The PRC barrel domain of ribosome maturation factor RimM from Marinomonas sp. posed a mixed chemical problem. Aliphatic and aromatic side chains lay beside exposed backbone and a cluster of glutamates and arginines, so a binder had to cover greasy surface without stranding the polar groups around it.

Target sequence: EGDYYWSQLEGLRVITKEGVLLGKVSQLMETGANDVIVVRACEGSFDREERLIPYAPGTYVLNIDLEQQEMVVDWDPEF

Starting minibinder, 78 residues: QPPRRVKIIVTFKSGATAFVDSEFDPDENEMKFISPTFENGTDEEFVNFVPAVNRALRRLRDSGKVEDGAVVEIVLNN

The predicted pose of the binder on its target:
């Protein structure tokens, strides 16, 4: 199932495919083109940075698990 | 202290543009995204603008010189 209300995604832990915790989803934003995910640092995250990640299921967003409250992304922690 | 307004302007050599409004919280030393806008570009340019903006805001915060109304201009190829 690939369709989600944006409110369902808020608060999910954002983890890279290599297992690095980037933070939690703070919100999604429209840009006029593709949407973006705002990821806010949390306890134990890689750094204290807020960052944007493109909301592109199948490309940059690899898995969303609402039961485990996790989102797996293909994203470099340095980005 | 009140948050300080920051704008990132991204211009691609193709003519595509992105504008990102952000705020700097001087008490927490943190940047917060307010409104990103991307127009007239390709998917590749969209993907490339994201890390450029993330890094530009970090560099600005790390400079210790975030004034209210700051504007950072970035030029990208793709």
């Amino acid at each position: 199932e690939g369709d989600y209300y944006w409110s369902q995604l808020e608060g999910l832990r954002v983890i890279t495919k290599e297992g690095v915790l980037l933070g939690k989803v703070s919100q999604l934003m429209e840009t006029g083109a593709n949407d973006v995910i705002v990821v806010r640092a949390c306890e134990g995250s890689f750094d204290r940075e807020e960052r944007l990640i493109p909301y592109a299921p199948g490309t940059y967003v690899l898995n969303i698990d609402l039961e485990q409250q996790e989102m797996v992304v293909d994203w470099d922690p340095e980005f | 202290q009140p948050p300080r307004r920051v704008k990132i302007i991204v211009t691609f050599k193709s003519g595509a543009t992105a504008f990102v409004d952000s705020e700097f919280d001087p008490d927490e030393n943190e940047m917060k995204f307010i409104s990103p806008t991307f127009e007239n570009g390709t998917d590749e340019e969209f993907v490339n603008f994201v890390p450029a903006v993330n890094r530009a805001l970090r560099r600005l915060r790390d400079s210790g010189k975030v004034e209210d109304g700051a504007v950072v201009e970035i030029v990208l190829n793709n």

All structures and outcomes here came from calculation rather than experiment.

## Trial 1: Strand 3 and helix 1

The combination of M31H, K32Y, F46T and R55K badly underperformed the start in silico and was dropped. Binder F46 had rested against target T31, A33, N34, V36 and P54, and binder R55 against target F79, while the two strand residues only grazed target E50. The variant could not be placed reliably on the target, so no single mutation could be blamed.

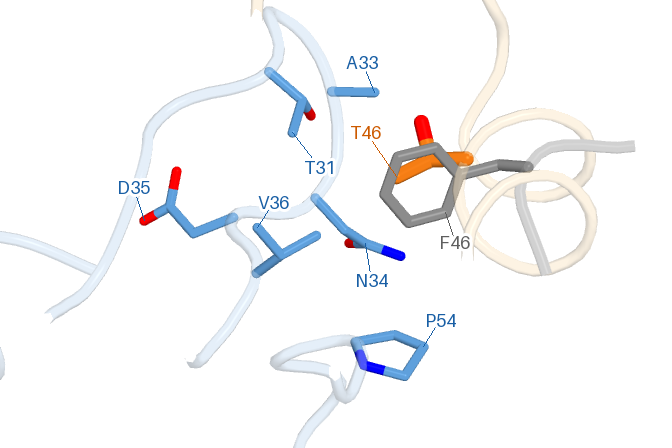
F46T beside target T31, N34, V36 and P54, with the old side chain gray, the new one orange and target residues blue. Each close-up shows one of several predicted models, with close polar atoms joined by dashes; the discussion ignores those that don't recur across predictions.

## Trial 2: Exchanging basic residues

K32R with R55K outperformed the start in silico and became the working design. The helix lysine kept the contact with target F79 and added a hydrogen bond to the backbone of target E78. The strand arginine sat near target R40, a like charge, so R55K seemed the likelier contributor, though neither was tested alone.

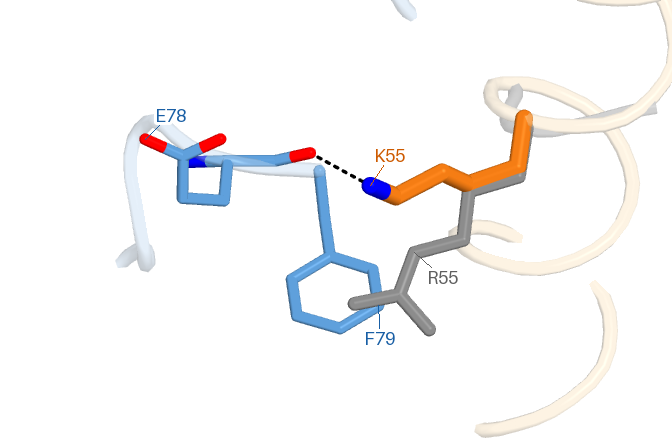
R55K with target E78 and F79.

## Trial 3: Four nonpolar positions

Together, F33A, P51I, V53T and L57M slightly outperformed the working design in silico, and all were carried forward. Binder A33 had less packing than the phenylalanine but retained a backbone hydrogen bond to target E50 and contact with target L52. Binder I51 lay on target W75 and F79, as proline had, while the new threonine and methionine scarcely reached the target. Elsewhere, binder F38 gained a backbone hydrogen bond with target A33 and binder V47 reached target W75, although the lysine's bond to target E78 was lost.

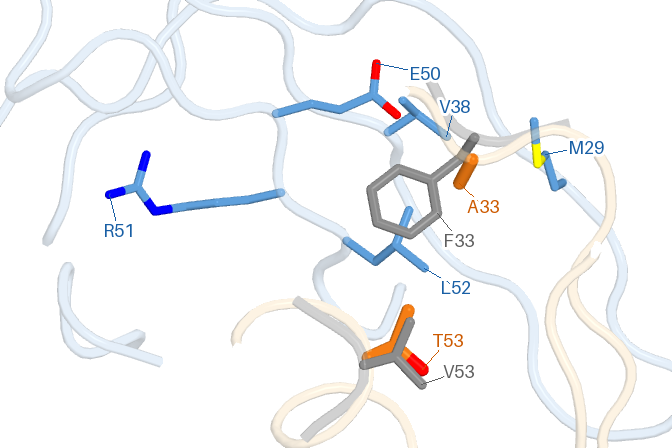
F33A and V53T with target E50, R51 and L52.

## Trial 4: Serine at 46

F46S matched the working design in silico and was not kept. Packing on target T31, N34, V36 and P54 gave way to a hydrogen bond with target N34, and binder F49 came against target T31. These gains may have paid for the missing ring.

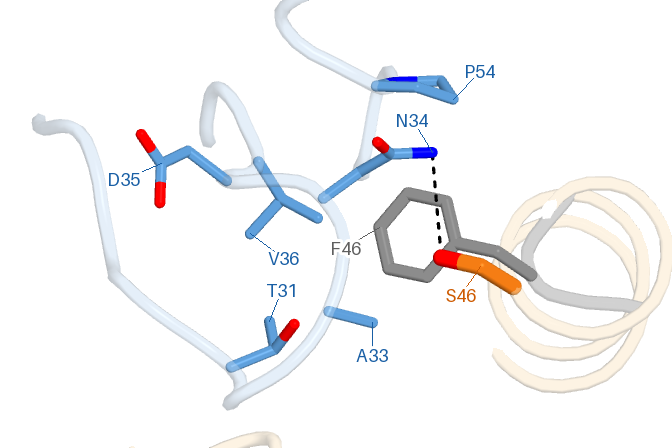
F46S with target T31, N34, V36 and P54.

## Trial 5: Proline at 51

Reverting one residue, I51P, gave a variant that underperformed in silico by a wide margin, so isoleucine stayed. Proline still touched target W75 and F79, but binder V47 left target W75, binder F46 left target V36, and binder F38 lost its bond with target A33. Proline lacks an amide hydrogen and restricts the backbone, so it probably changed how the helix sat in this background.

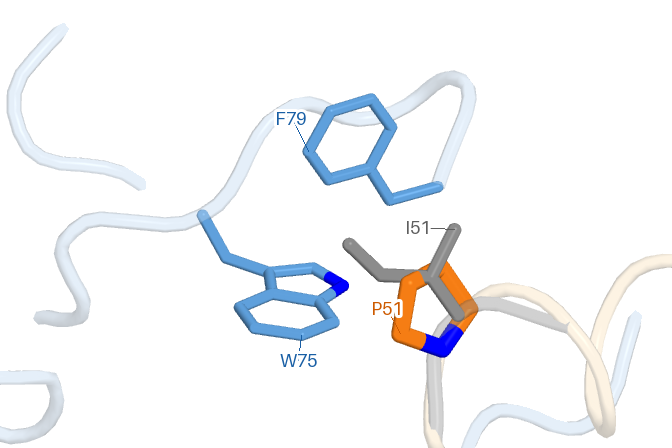
I51P with target W75 and F79.

## Trial 6: Acid to amide

D43N performed about as well as the working design in silico and was set aside. Either side chain only brushed target N34, suggesting that charge mattered little at this peripheral helix position.

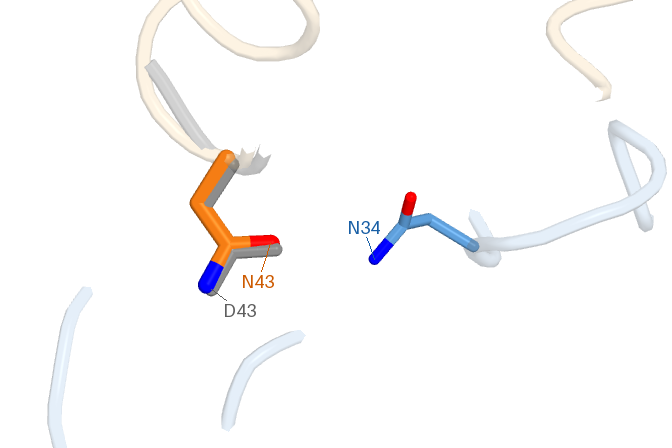
D43N with target N34.

## Trial 7: Adjacent helical turns

Pairing F46N with V50M made no appreciable difference in silico, and neither was retained. The asparagine hydrogen-bonded to target N34, while the methionine gave up target W75 and extended to target V36 and I53. The longer side chain may have covered surface vacated by the ring, though binder F38 lost its backbone bond with target A33.

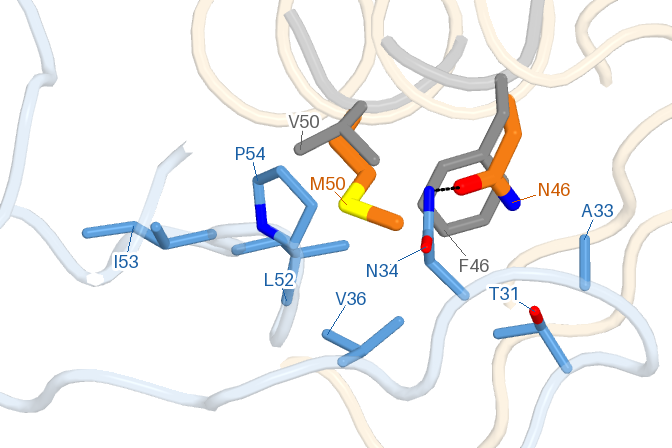
V50M and F46N with target N34, V36, L52, I53 and P54.

## Trial 8: Leucine at 62

By a small margin, D62L outperformed the working design in silico and was adopted. The helix aspartate had been close to target E49, whereas leucine hardly touched it, so relief of repulsion was a likelier cause than new packing. Binder E28 also gained a backbone hydrogen bond to target R48.

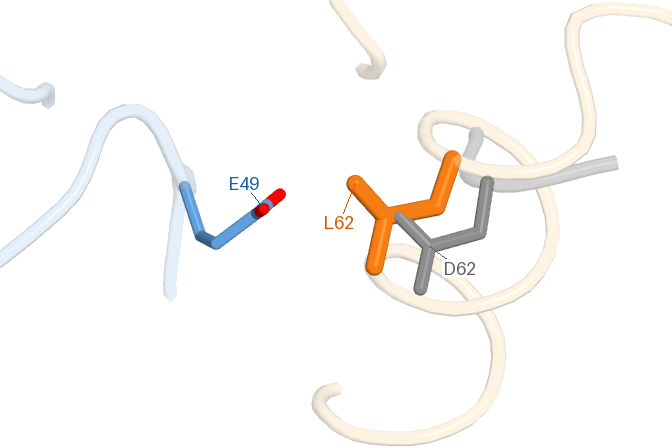
D62L with target E49.

## Trial 9: Positions 37 and 51

T37N plus I51L underperformed in silico and was discarded. Binder position 37 remained marginal to target T31. Leucine still met target W75 and F79, but binder V47 lost the former and binder N54 the latter. Isoleucine's branching may have suited this aromatic pair better, although the leucine was not tested separately.

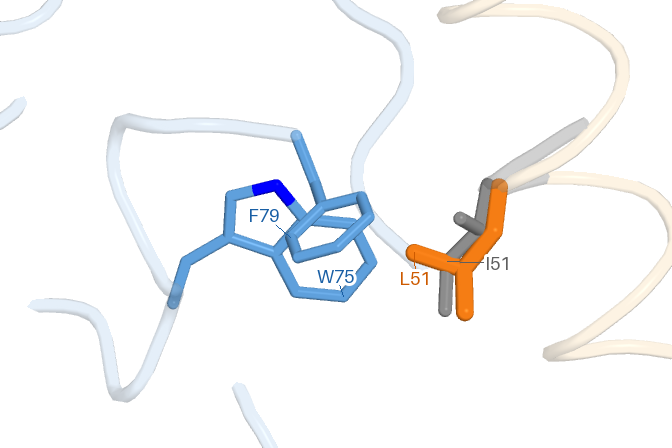
I51L with target W75 and F79.

## Trial 10: Histidine at 33

With A33H, the binder ran level with the working design in silico, and alanine remained. Histidine preserved the backbone bond to target E50, added another hydrogen bond to it, and lay against target E50, R51 and L52. The extra contacts brought no net benefit, perhaps because the backbone bond was what mattered at this strand position.

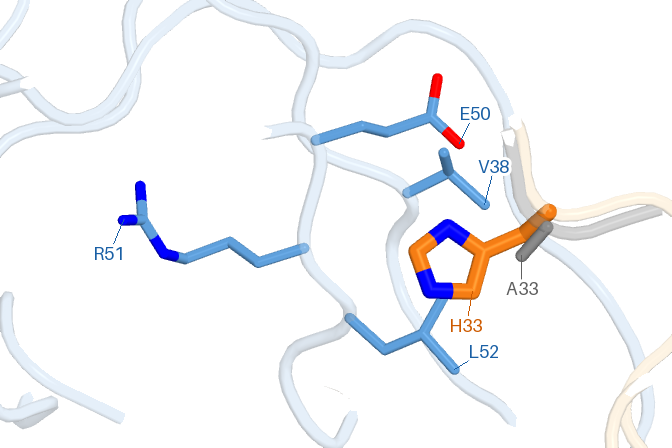
A33H with target E50, R51 and L52.

## Trial 11: Strand 3 and position 62

A variant carrying N29G, P36F, T37V and L62K underperformed in silico and went no further. The glycine made a backbone hydrogen bond to target R48, and the phenylalanine traded target M29 for target V36 and L52. The valine and lysine made only glancing contact. Binder F38 lost its backbone bond with target A33, but the cost could not be assigned to one mutation.

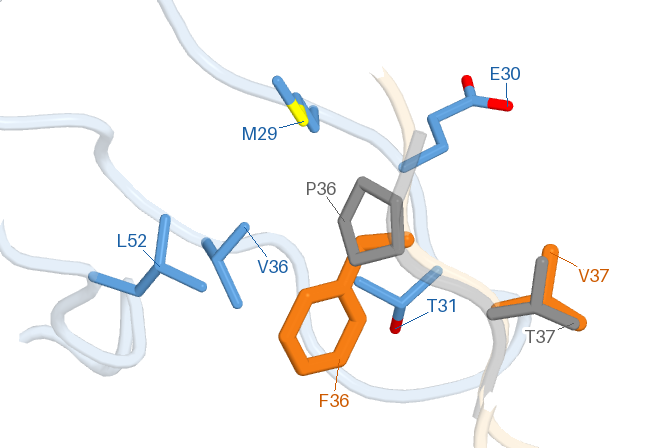
P36F and T37V with target M29, T31, V36 and L52.

## Trial 12: Positions 36 and 55

When P36F was combined with K55R, the binder underperformed in silico, leaving the working design unchanged. The ring kept the proline's contacts with target M29 and T31 and added target V36 and L52, while the arginine only skimmed target E78 and F79. Losing the bond from binder F38 to target A33, and the contact from binder V47 to target W75, may have outweighed the extra packing.

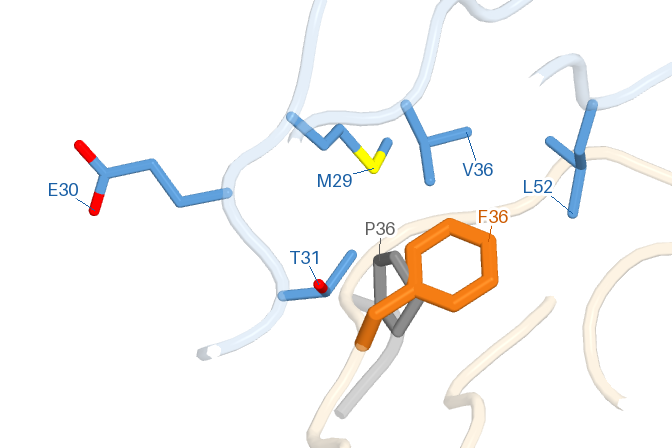
P36F with target M29, T31, V36 and L52.

## Trial 13: Loop and helix

F38S and R58W together underperformed in silico and were not taken forward. The loop serine held its backbone bond with target T31 but not with target A33. Tryptophan spread over target E49, R51, E78 and F79, yet gave up the arginine's hydrogen bond to the backbone of target E78 and its positive charge near two glutamates. Either mutation could have been responsible.

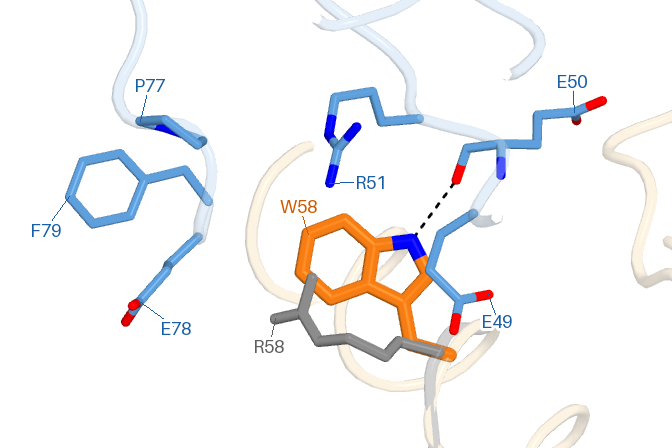
R58W with target E49, R51, E78 and F79.

## Trial 14: Tryptophan at 34

I34W neither outperformed nor underperformed in silico and was left out. Like isoleucine, tryptophan made only faint contact with target M29, so the added bulk apparently found little to cover from this strand position.

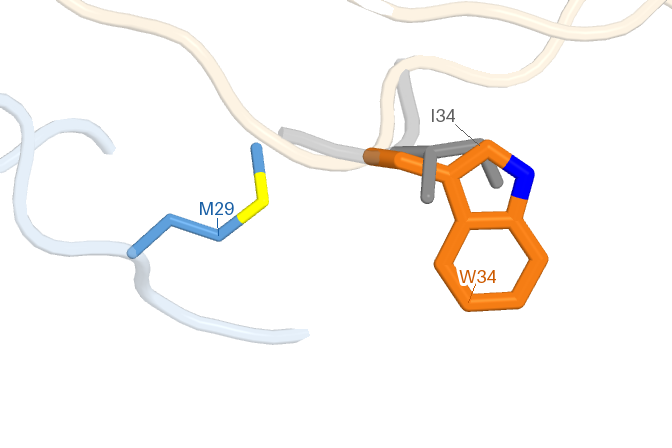
I34W with target M29.

## Trial 15: Polar helix residues

Introducing N54F and R61E made the binder underperform severely in silico, and both were rejected. Phenylalanine still lay against target R51 and F79 but could not replace the asparagine's hydrogen bond to the backbone of target L52. The charge reversal turned a salt bridge with target E49 into a close approach of two acids. Both were plausible penalties, and the trial did not separate them.

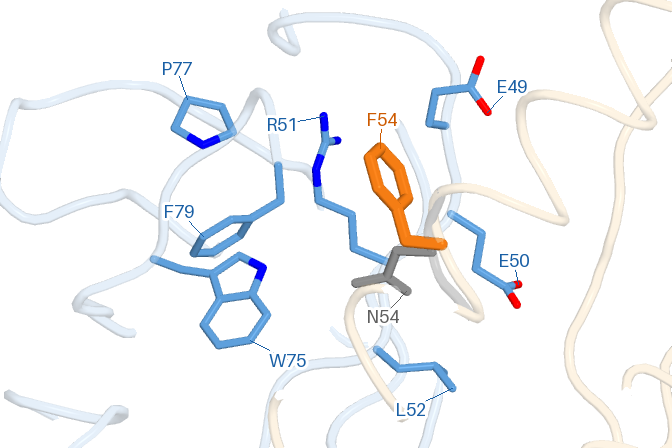
N54F with target E49, R51, L52 and F79.

## Trial 16: Across the strands

The set F12T, F24Y, P36F and L76I was on a par with the working design in silico and was not adopted. Only binder position 36 made steady contact, with the ring on target T31 and L52. Binder F38 again lost its bond with target A33, so neither that loss nor P36F invariably meant a poorer design.

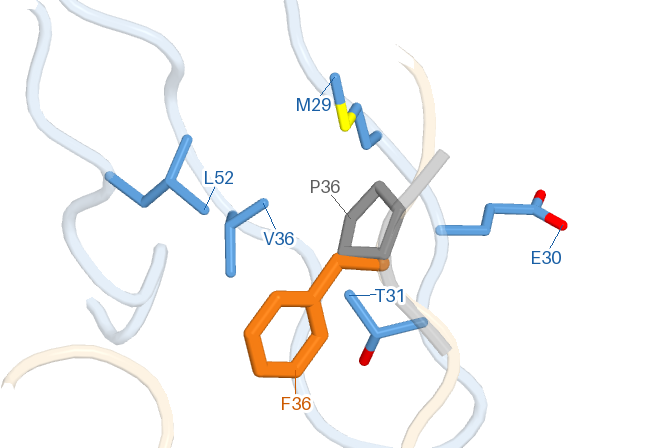
P36F with target M29, T31, V36 and L52.

## What the target wanted

The best design was that of trial 8, which carried K32R, F33A, P51I, V53T, R55K, L57M and D62L. It far outperformed the start in silico, with a confidently predicted interface.

Final sequence: QPPRRVKIIVTFKSGATAFVDSEFDPDENEMRAISPTFENGTDEEFVNFVIATNKAMRRLRLSGKVEDGAVVEIVLNN

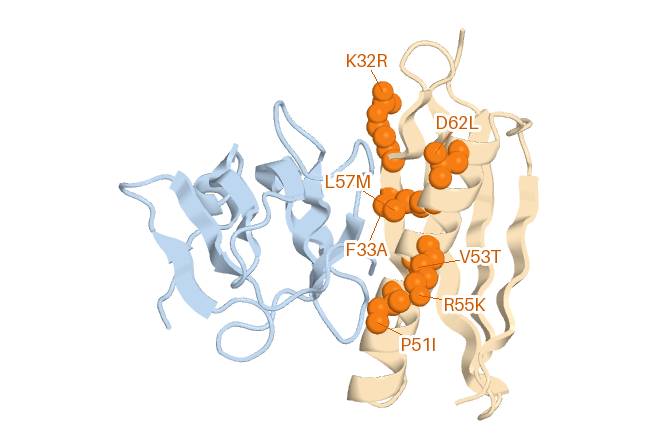
The final complex, with the target pale blue, the binder pale orange and side chains that differ from the start as orange spheres.

The predictions favored a helix that laid binder V47, V50 and I51 across the hydrophobic surface of target L52, P54, Y60, W75 and F79. The clearest single preference was isoleucine over proline at binder position 51, and leucine there appeared only in a poorer variant. Farther along, they favored polar complementarity: binder N54 bonding to the backbone of target L52, binder R58 and R61 beside target E49, and, modestly, leucine over an acid at binder position 62. Support for the asparagine and arginines came only from paired mutations.

The binder's strand and loop contributed backbone hydrogen bonds, from binder A33 to target E50 and from binder F38 to target T31 and A33. Binder positions 33, 34 and 43 tolerated the alternatives tested singly, and binder position 46 accepted either an aromatic ring or a small hydrogen-bonding partner for target N34. Extra bulk at binder positions 33, 34 and 36 brought no predicted gain. The models argued against proline at binder position 51, acids facing target E49 and, more tentatively, aromatic rings in place of the helix side chains that hydrogen-bonded to the target's backbone.